# Antibody Mutations Against an Excisionase Family DNA-Binding Protein

Target, an excisionase family DNA-binding protein from Turicibacter: MSKNDLNGETVRKQKLLISDKMNVTIDEAVELMSIGKVTLNKLAEAGYIPSFFVGAKRCFPRWALEEFTRNFVFKRIDLQTLEVSHIDNDYEELVQRLKQDNQVLKNKLDMAKKALA

Starting antibody Fv, with heavy (HC) and light (LC) chains each numbered sequentially: VH: QVQLVQSGAEVKKPGASVKVSCKASGYLANAGSSNWMRQAPGQGLEWMGWILLEDGDTTYADKFQGRVTFTLDTSISTAYMELSRLRSDDTAVYYCARLNHALLALAYWGQGTLVTVSS VL: DVVMTQSPLSLPVTLGQPASISCRSSQSLDITFGHILLHWYLQKPGQSPQLLIYLASNRASGVPDRFSGSGSGTDFTLKISRVEAEDVGVYYCMQNKNLRFTFGQGTKLEIK

The predicted pose of the binder on its target:
């Protein structure tokens, strides 16, 4: 027991960098991968990223996240269907993203119209 | 690791709705996804969709899109499947099932719920 | 969606004899990490389906050694080396690639 904790000076434990951990929580995986929590849960459920549970909390071995990255370089994953395709043209990916953005905006507009009725 | 108990048999008229419950217990009662299948008498198994237990996100099989809704009550570890505008060909046993994440397979199944749709 | 095709659909077998069931998928079921998302189930009369084989070739807990699975890509086989009376029921292959589940039509195994 450190006396520093008792004297009002907190010795903060140095936090391990996420990249130095052998296993990461789902929130840490979001930060490390720049991929949303819902998407990571889907990828794990589909078997694309090995995971395990500690209680109800999903965790990932770091090597599983690294292998996911290696396995999906130059590939596109459709977030609704989880279908995987090769990226043959950056313009096709941009068109897909713009279509998705348009649908989200249409849905928001429809909801706003209903709220103003 | 998970045990699933479904609600009892139901008899419905065409045009009505049915709501089947699936209560989970055990180590992973609130983790992963809840999957729904049905089986008409003398027929094979047919997947209806799933719901993610952490956030409630859903995917429905195309055949059931617009007629089926999955919901959760996580406070009692229970998932629900509601099928609307029932037809006589919706007569089936309905199952909930859960993935074992080490096996990547549906290893835990409810006992099934018979829904009969008759005039 | 991935179409799963089983054959035969009806399989009468003499007790003690071997049985073999074929399953074919419309696309490869191989995914990352060497996993093959093909599983086999037995549904005994009046019961829920029970997992027999997972990831093409692995026996689930409590499944006797007489059951074995093989295959990869699009072609898969379930074998029973010596059929016993308790093996009666309907056998299904199932795939869950991309969290979209598809079952084969089922193979009804009966004792002659």
């Amino acid at each position: 027991m450190s006396k520093n904790d008792l004297n009002g000076e907190t010795v903060r434990k140095q936090k391990l960098l996420i990249s130095d951990k052998m296993n990461v929580t789902i929130d840490e995986a979001v930060e490390l991968m720049s991929i949303g929590k819902v998407t990571l849960n889907k990828l794990a459920e589909a078997g694309y990223i090995p995971s395990f549970f500690v209680g109800a909390k999903r965790c990932f071995p770091r090597w599983a996240l690294e292998e996911f990255t290696r396995n999906f370089v130059f590939k596109r994953i459709d977030l609704q269907t989880l279908e995987v395709s090769h990226i043959d043209n950056d313009y096709e990916e941009l068109v897909q993203r713009l279509k998705q953005d348009n649908q989200v905006l249409k849905n928001k507009l429809d909801m706003a119209k209903k709220a103003l009725a | 690791q998970v045990q699933l108990v479904q609600s009892g048999a139901e008899v419905k008229k065409p045009g009505a709705s049915v709501k089947v419950s699936c209560k989970a217990s055990g180590y992973l009662a609130n983790a992963g996804s809840s999957n729904w299948m049905r089986q008409a008498p003398g027929q094979g198994l047919e997947w209806m969709g799933w719901i993610l237990l952490e956030d409630g996100d859903t995917t429905y099989a195309d055949k059931f899109q617009g007629r089926v809704t999955f919901t959760l009550d996580t406070s009692i570890s229970t998932a629900y499947m509601e099928l609307s505008r029932l037809r006589s060909d919706d007569t089936a046993v309905y199952y909930c099932a859960r993935l074992n994440h080490a096996l990547l397979a549906l290893a835990y199944w409810g006992q099934g719920t018979l829904v009969t749709v008759s005039s | 969606d991935v179409v799963m095709t089983q054959s035969p659909l009806s399989l009468p077998v003499t007790l003690g004899q071997p049985a073999s069931i074929s399953c074919r998928s419309s696309q490869s079921l191989d995914i990352t990490f060497g996993h093959i998302l093909l599983h086999w189930y037995l549904q005994k009369p009046g019961q829920s389906p029970q997992l027999l084989i997972y990831l093409a070739s692995n026996r689930a807990s409590g499944v006797p050694d007489r059951f074995s699975g093989s295959g990869s890509g699009t072609d898969f086989t379930l074998k029973i080396s010596r059929v016993e009376a308790e093996d009666v029921g309907v056998y299904y292959c199932m795939q869950n690639k991309n969290l979209r589940f598809t079952f084969g039509q089922g193979t009804k195994l009966e004792i002659k």

All structures and outcomes here are computed predictions, and none has been measured.

## 1. HC L52I and LC D30L

Q: HC L52 only grazes target K42 and E45, and LC D30 has no lasting contact. Assuming a mutant with HC L52I and LC D30L were built, would it be expected to outbind the starting design?

A: Most likely, yes, and both mutations carry forward. HC I52 rests against target N41 and K42, and HC S33 and W50 gain contacts with target E45. LC L30 stays disengaged, so a better fit of the beta-branched isoleucine is the plausible cause, though neither mutation is tested alone.

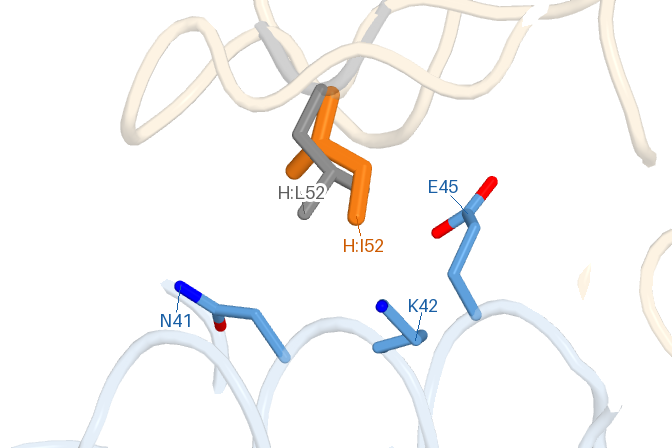
HC L52I near target N41, K42 and E45, with the old binder laid onto the new pose (old side chain gray, new orange, target blue). Throughout, dashed lines are the polar contacts of just the one model drawn; only those that persist from model to model count as bonds in the text.

## 2. LC I31Q and LC L99Q

Q: LC I31 lies against target G47 and Y48, and LC L99 against target K42 and L82. Might LC I31Q with LC L99Q bind more poorly than the best design so far?

A: Yes, poorer binding is expected. LC Q31 keeps only target Y48, LC Q99 shifts to target A46, and HC L104 loses target G47. Polar amides may cover these surfaces less well than hydrophobic side chains do.

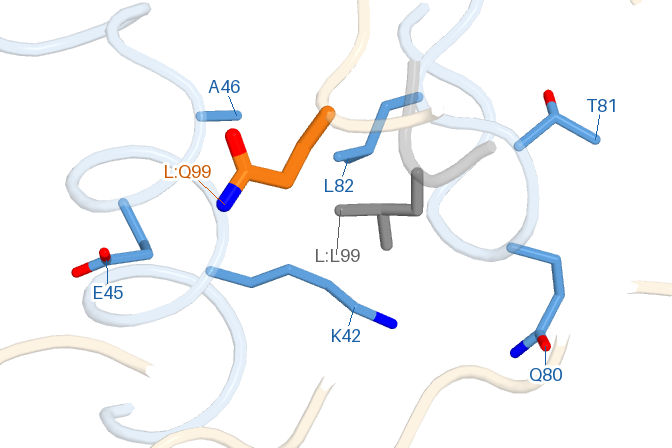
LC L99Q with target K42, E45, A46 and L82.

## 3. HC D55T

Q: HC D55, in CDR-H2, hydrogen-bonds to target N41. What's the likely effect of HC D55T?

A: A loss in binding is predicted. Threonine touches target V38 but gives up the hydrogen bond, and HC S33 and W50 lose contacts with target E45. The aspartate's bond may help hold this loop against the target helix.

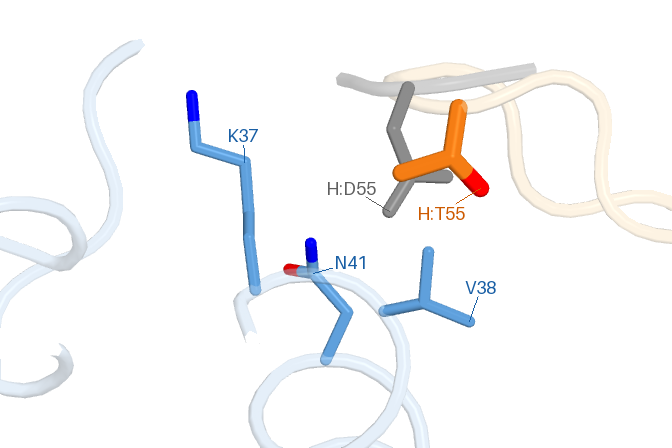
HC D55T beside target K37, V38 and N41.

## 4. LC F33M and LC L99Y

Q: LC F33 nestles among target P50, W63, A64 and E67, while LC L99 meets target K42 and L82. If built, would LC F33M with LC L99Y outbind the best design so far?

A: Probably not; it is predicted to fall short. LC M33 trades target W63 and A64 for Y48, and LC Y99 trades target K42 for A46. A flexible methionine may fill the patch less well than a flat ring, but the tyrosine could also contribute.

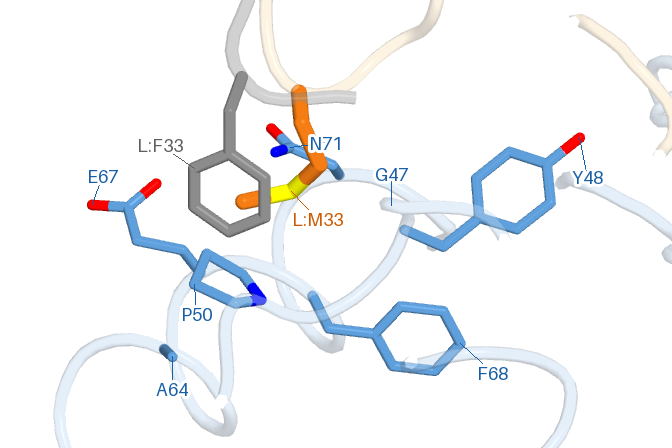
LC F33M among target Y48, P50, A64 and E67.

## 5. HC H101L and LC L99H

Q: HC H101, in CDR-H3, hydrogen-bonds to target E45 and presses against E45 and F53. LC L99 contacts target K42 and L82. Might HC H101L with LC L99H be expected to weaken binding?

A: Yes, far poorer binding is expected. HC L101 retains target F53 but cannot hydrogen-bond to E45. LC H99 moves onto target E45 and A46, bonding to the E45 backbone. Depriving the carboxylate of a partner probably matters, although the two mutations are not separated.

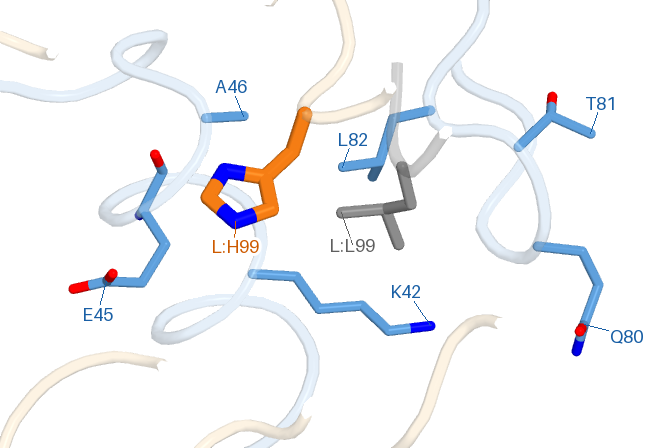
LC L99H near target K42, E45, A46 and L82.

## 6. HC I52H and LC H35N

Q: HC I52 sits against target N41 and K42, while LC H35 just brushes target G47. What's the likely effect of HC I52H with LC H35N?

A: The predicted effect is weaker binding. HC H52 keeps target N41 and hydrogen-bonds to E45 but leaves K42, while LC N35 remains marginal. HC S33 and W50 lose contacts with target E45, so the new bond may come at the expense of existing interactions.

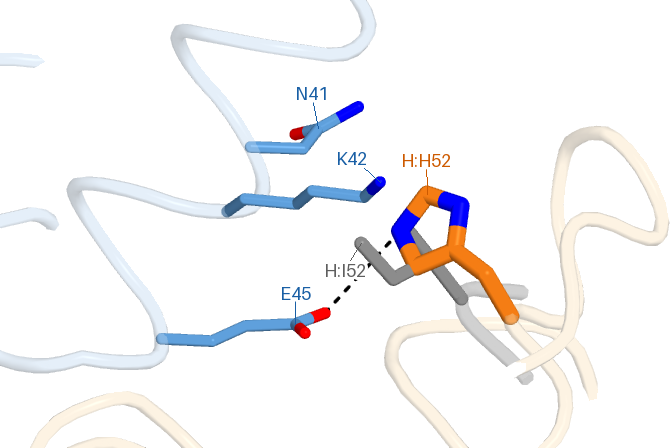
HC I52H with target N41, K42 and E45.

## 7. HC D55M and LC T32F

Q: HC D55 bonds to target N41. LC T32 bonds to the target Y48 backbone and touches N71 and F72. Would a mutant with HC D55M and LC T32F beat the best design so far?

A: Probably not; it is predicted to bind less well. HC M55 reaches target K37, and LC F32 lies against target Y48, N71 and F72. Neither side chain preserves its predecessor's hydrogen bond, and the added bulk apparently fails to compensate.

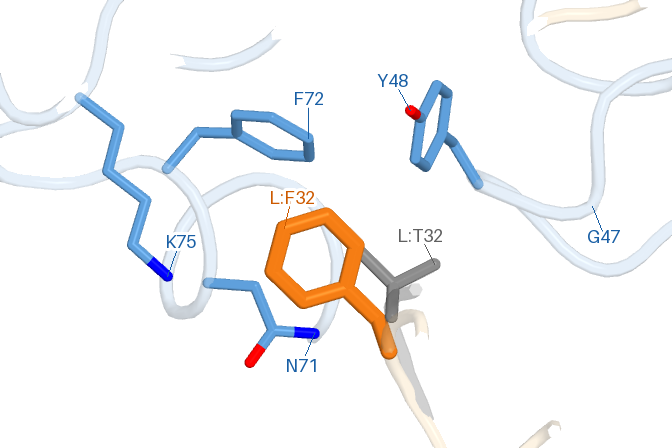
LC T32F beside target Y48, N71 and F72.

## 8. LC H35N

Q: LC H35, in CDR-L1, makes only glancing contact with target G47. Might LC H35N alone be expected to bind more poorly?

A: No; it is predicted to bind better, and it carries forward. The asparagine has no stable target contact, and LC N98 loses its packing against target E83, so the contacts do not explain the gain. The result does implicate HC I52H in mutant 6's decline.

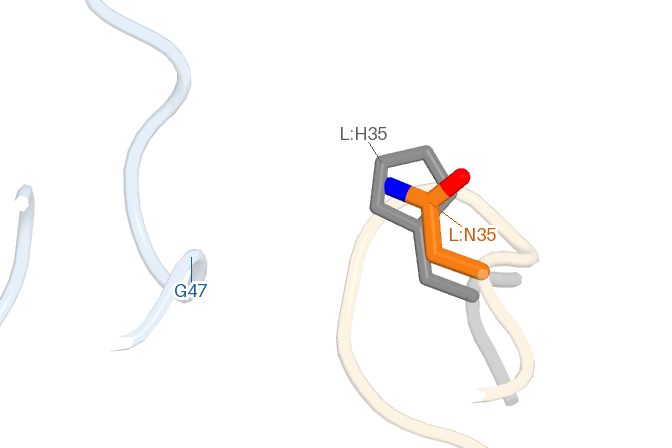
LC H35N near target G47.

## 9. LC L99R

Q: LC L99, in CDR-L3, still leans on target K42 and L82. What's the likely effect of LC L99R?

A: A large loss in binding is predicted. Arginine touches both residues but brings its positive charge close to target K42. Repulsion is the probable cause, since leucine can lie along a lysine's hydrocarbon stem without that penalty.

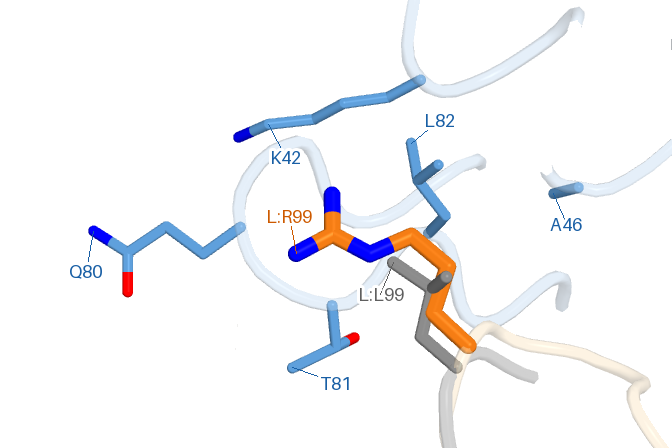
LC L99R with target K42, A46 and L82.

## 10. LC L99N

Q: LC L99N replaces the same leucine beside target K42 and L82 with a neutral amide. If built, would this mutant outbind the best design so far?

A: Probably not; it is expected to fall short. Asparagine hydrogen-bonds to the backbone of target K42 and A46 and touches A46 and L82. Meanwhile, HC S33 loses its backbone bond to target E45, and HC W50 loses target A46. The new bonds may not repay those losses and the cost of stripping water from an amide.

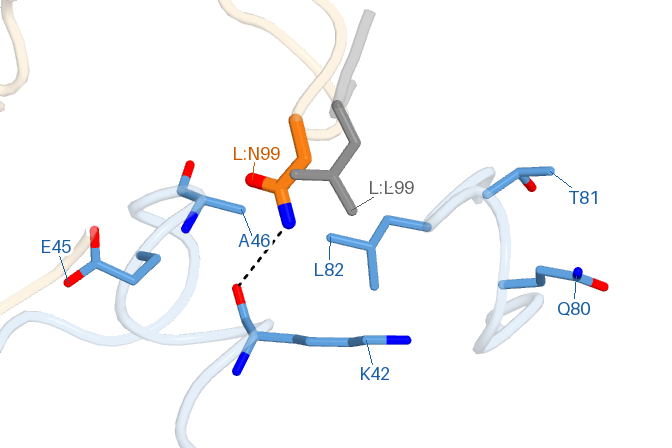
LC L99N among target K42, E45, A46 and L82.

## 11. HC H101F and LC I31M

Q: HC H101 bonds to target E45 and contacts F53, while LC I31 covers target G47 and Y48. Might HC H101F with LC I31M bind more poorly?

A: Yes, much poorer binding is expected. The complex cannot be modelled reliably, so the new contacts are unknown. Like leucine in mutant 5, phenylalanine cannot donate a hydrogen bond to target E45. That suggests a shared cause, though both mutants carry a second mutation.

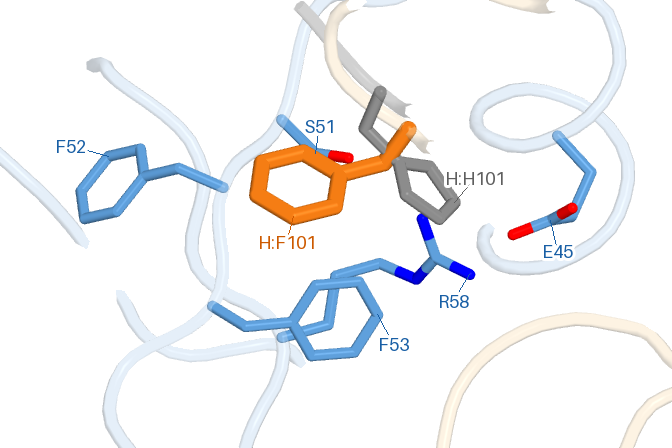
HC H101F with target E45, F53 and R58.

## 12. HC G32S and HC W50Y

Q: HC G32 skims target E45, F53 and R58, and HC W50 lies over target E45 and A46. What's the likely effect of HC G32S with HC W50Y?

A: Binding is predicted to drop. HC S32 bonds to target E45 and touches F53, but HC Y27 and A31 lose target G55 and F53, respectively. HC Y50 scarcely reaches target K42. The serine may displace CDR-H1, the smaller ring may leave a gap, or both.

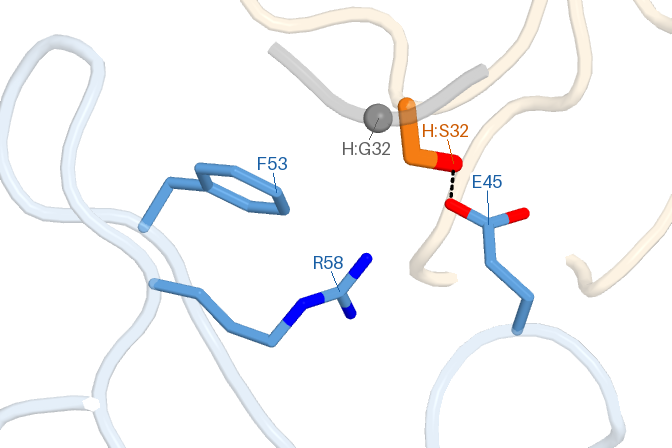
HC G32S beside target E45, F53 and R58.

## 13. HC L99I and LC R100P

Q: HC L99, in CDR-H3, only brushes target E45, as LC R100 does target Q80 and T81. Would a mutant with HC L99I and LC R100P be expected to outbind the best design so far?

A: Most likely, yes, and both mutations are kept. HC I99 settles against target E45, while LC P100 has no persistent contact. New hydrogen bonds join HC T59 to target K42, LC Q27 to target E83, and the LC K97 backbone to target Y48, although LC L99 leaves target K42. Isoleucine may fit better and proline may reshape CDR-L3, but neither is tested alone.

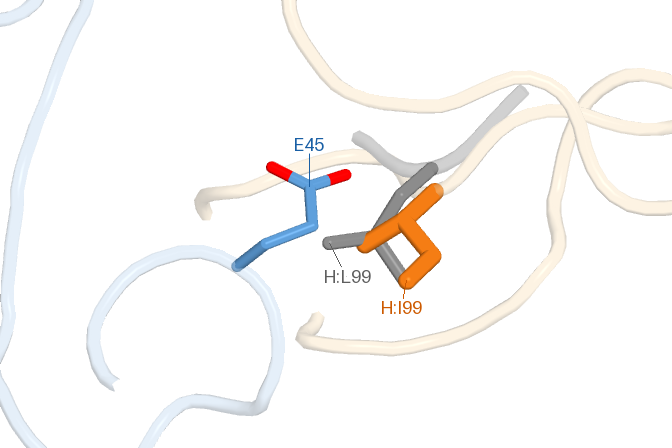
HC L99I next to target E45.

## 14. HC A31L and LC L99H

Q: HC A31 touches target F53. LC L99 now rests on target T81 and L82, with a backbone-to-backbone bond to T81. Might HC A31L with LC L99H be expected to weaken binding?

A: Yes, poorer binding is predicted. Both positions keep their contacts, with HC L31 adding target A56 and LC H99 bonding to the target Q80 backbone. However, HC Y27 loses target G55, and LC K97 loses its bond to target Y48. The new side chains may unsettle their loops.

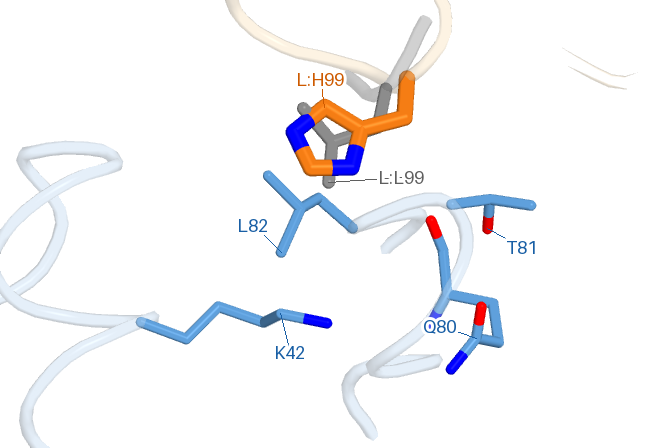
LC L99H with target K42, Q80, T81 and L82.

## What the predictions favor

Mutant 13 is the best overall and is predicted to bind far better than the start. It carries HC L52I and L99I, with LC D30L, H35N and R100P.

Final design: VH: QVQLVQSGAEVKKPGASVKVSCKASGYLANAGSSNWMRQAPGQGLEWMGWIILEDGDTTYADKFQGRVTFTLDTSISTAYMELSRLRSDDTAVYYCARINHALLALAYWGQGTLVTVSS VL: DVVMTQSPLSLPVTLGQPASISCRSSQSLLITFGNILLHWYLQKPGQSPQLLIYLASNRASGVPDRFSGSGSGTDFTLKISRVEAEDVGVYYCMQNKNLPFTFGQGTKLEIK

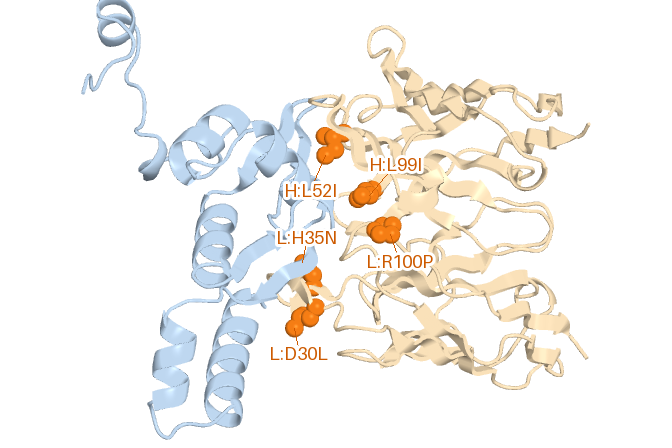
The final complex, with the target pale blue, the binder pale orange and side chains that differ from the start as orange spheres.

The predictions favor surrounding target E45 with hydrogen-bond donors at HC S33 and H101, a broad ring at HC W50, and isoleucine at HC 99. Along the same helix, they favor isoleucine at HC 52 and an aspartate at HC 55 that bonds to target N41.

The preferred light chain sets hydrophobic LC I31 on target G47 and Y48, small polar LC T32 by the target Y48 backbone, and aromatic LC F33 against target P50 and W63. These preferences come from paired mutations and are less certain. Single mutations support asparagine at LC 35 and leucine at LC 99, beside target L82.

The predictions most disfavor positive charge at LC 99, near target K42, and mutants that make HC 101 nonpolar. They also favor preserving existing contacts over adding a hydrogen bond that disturbs its neighbors.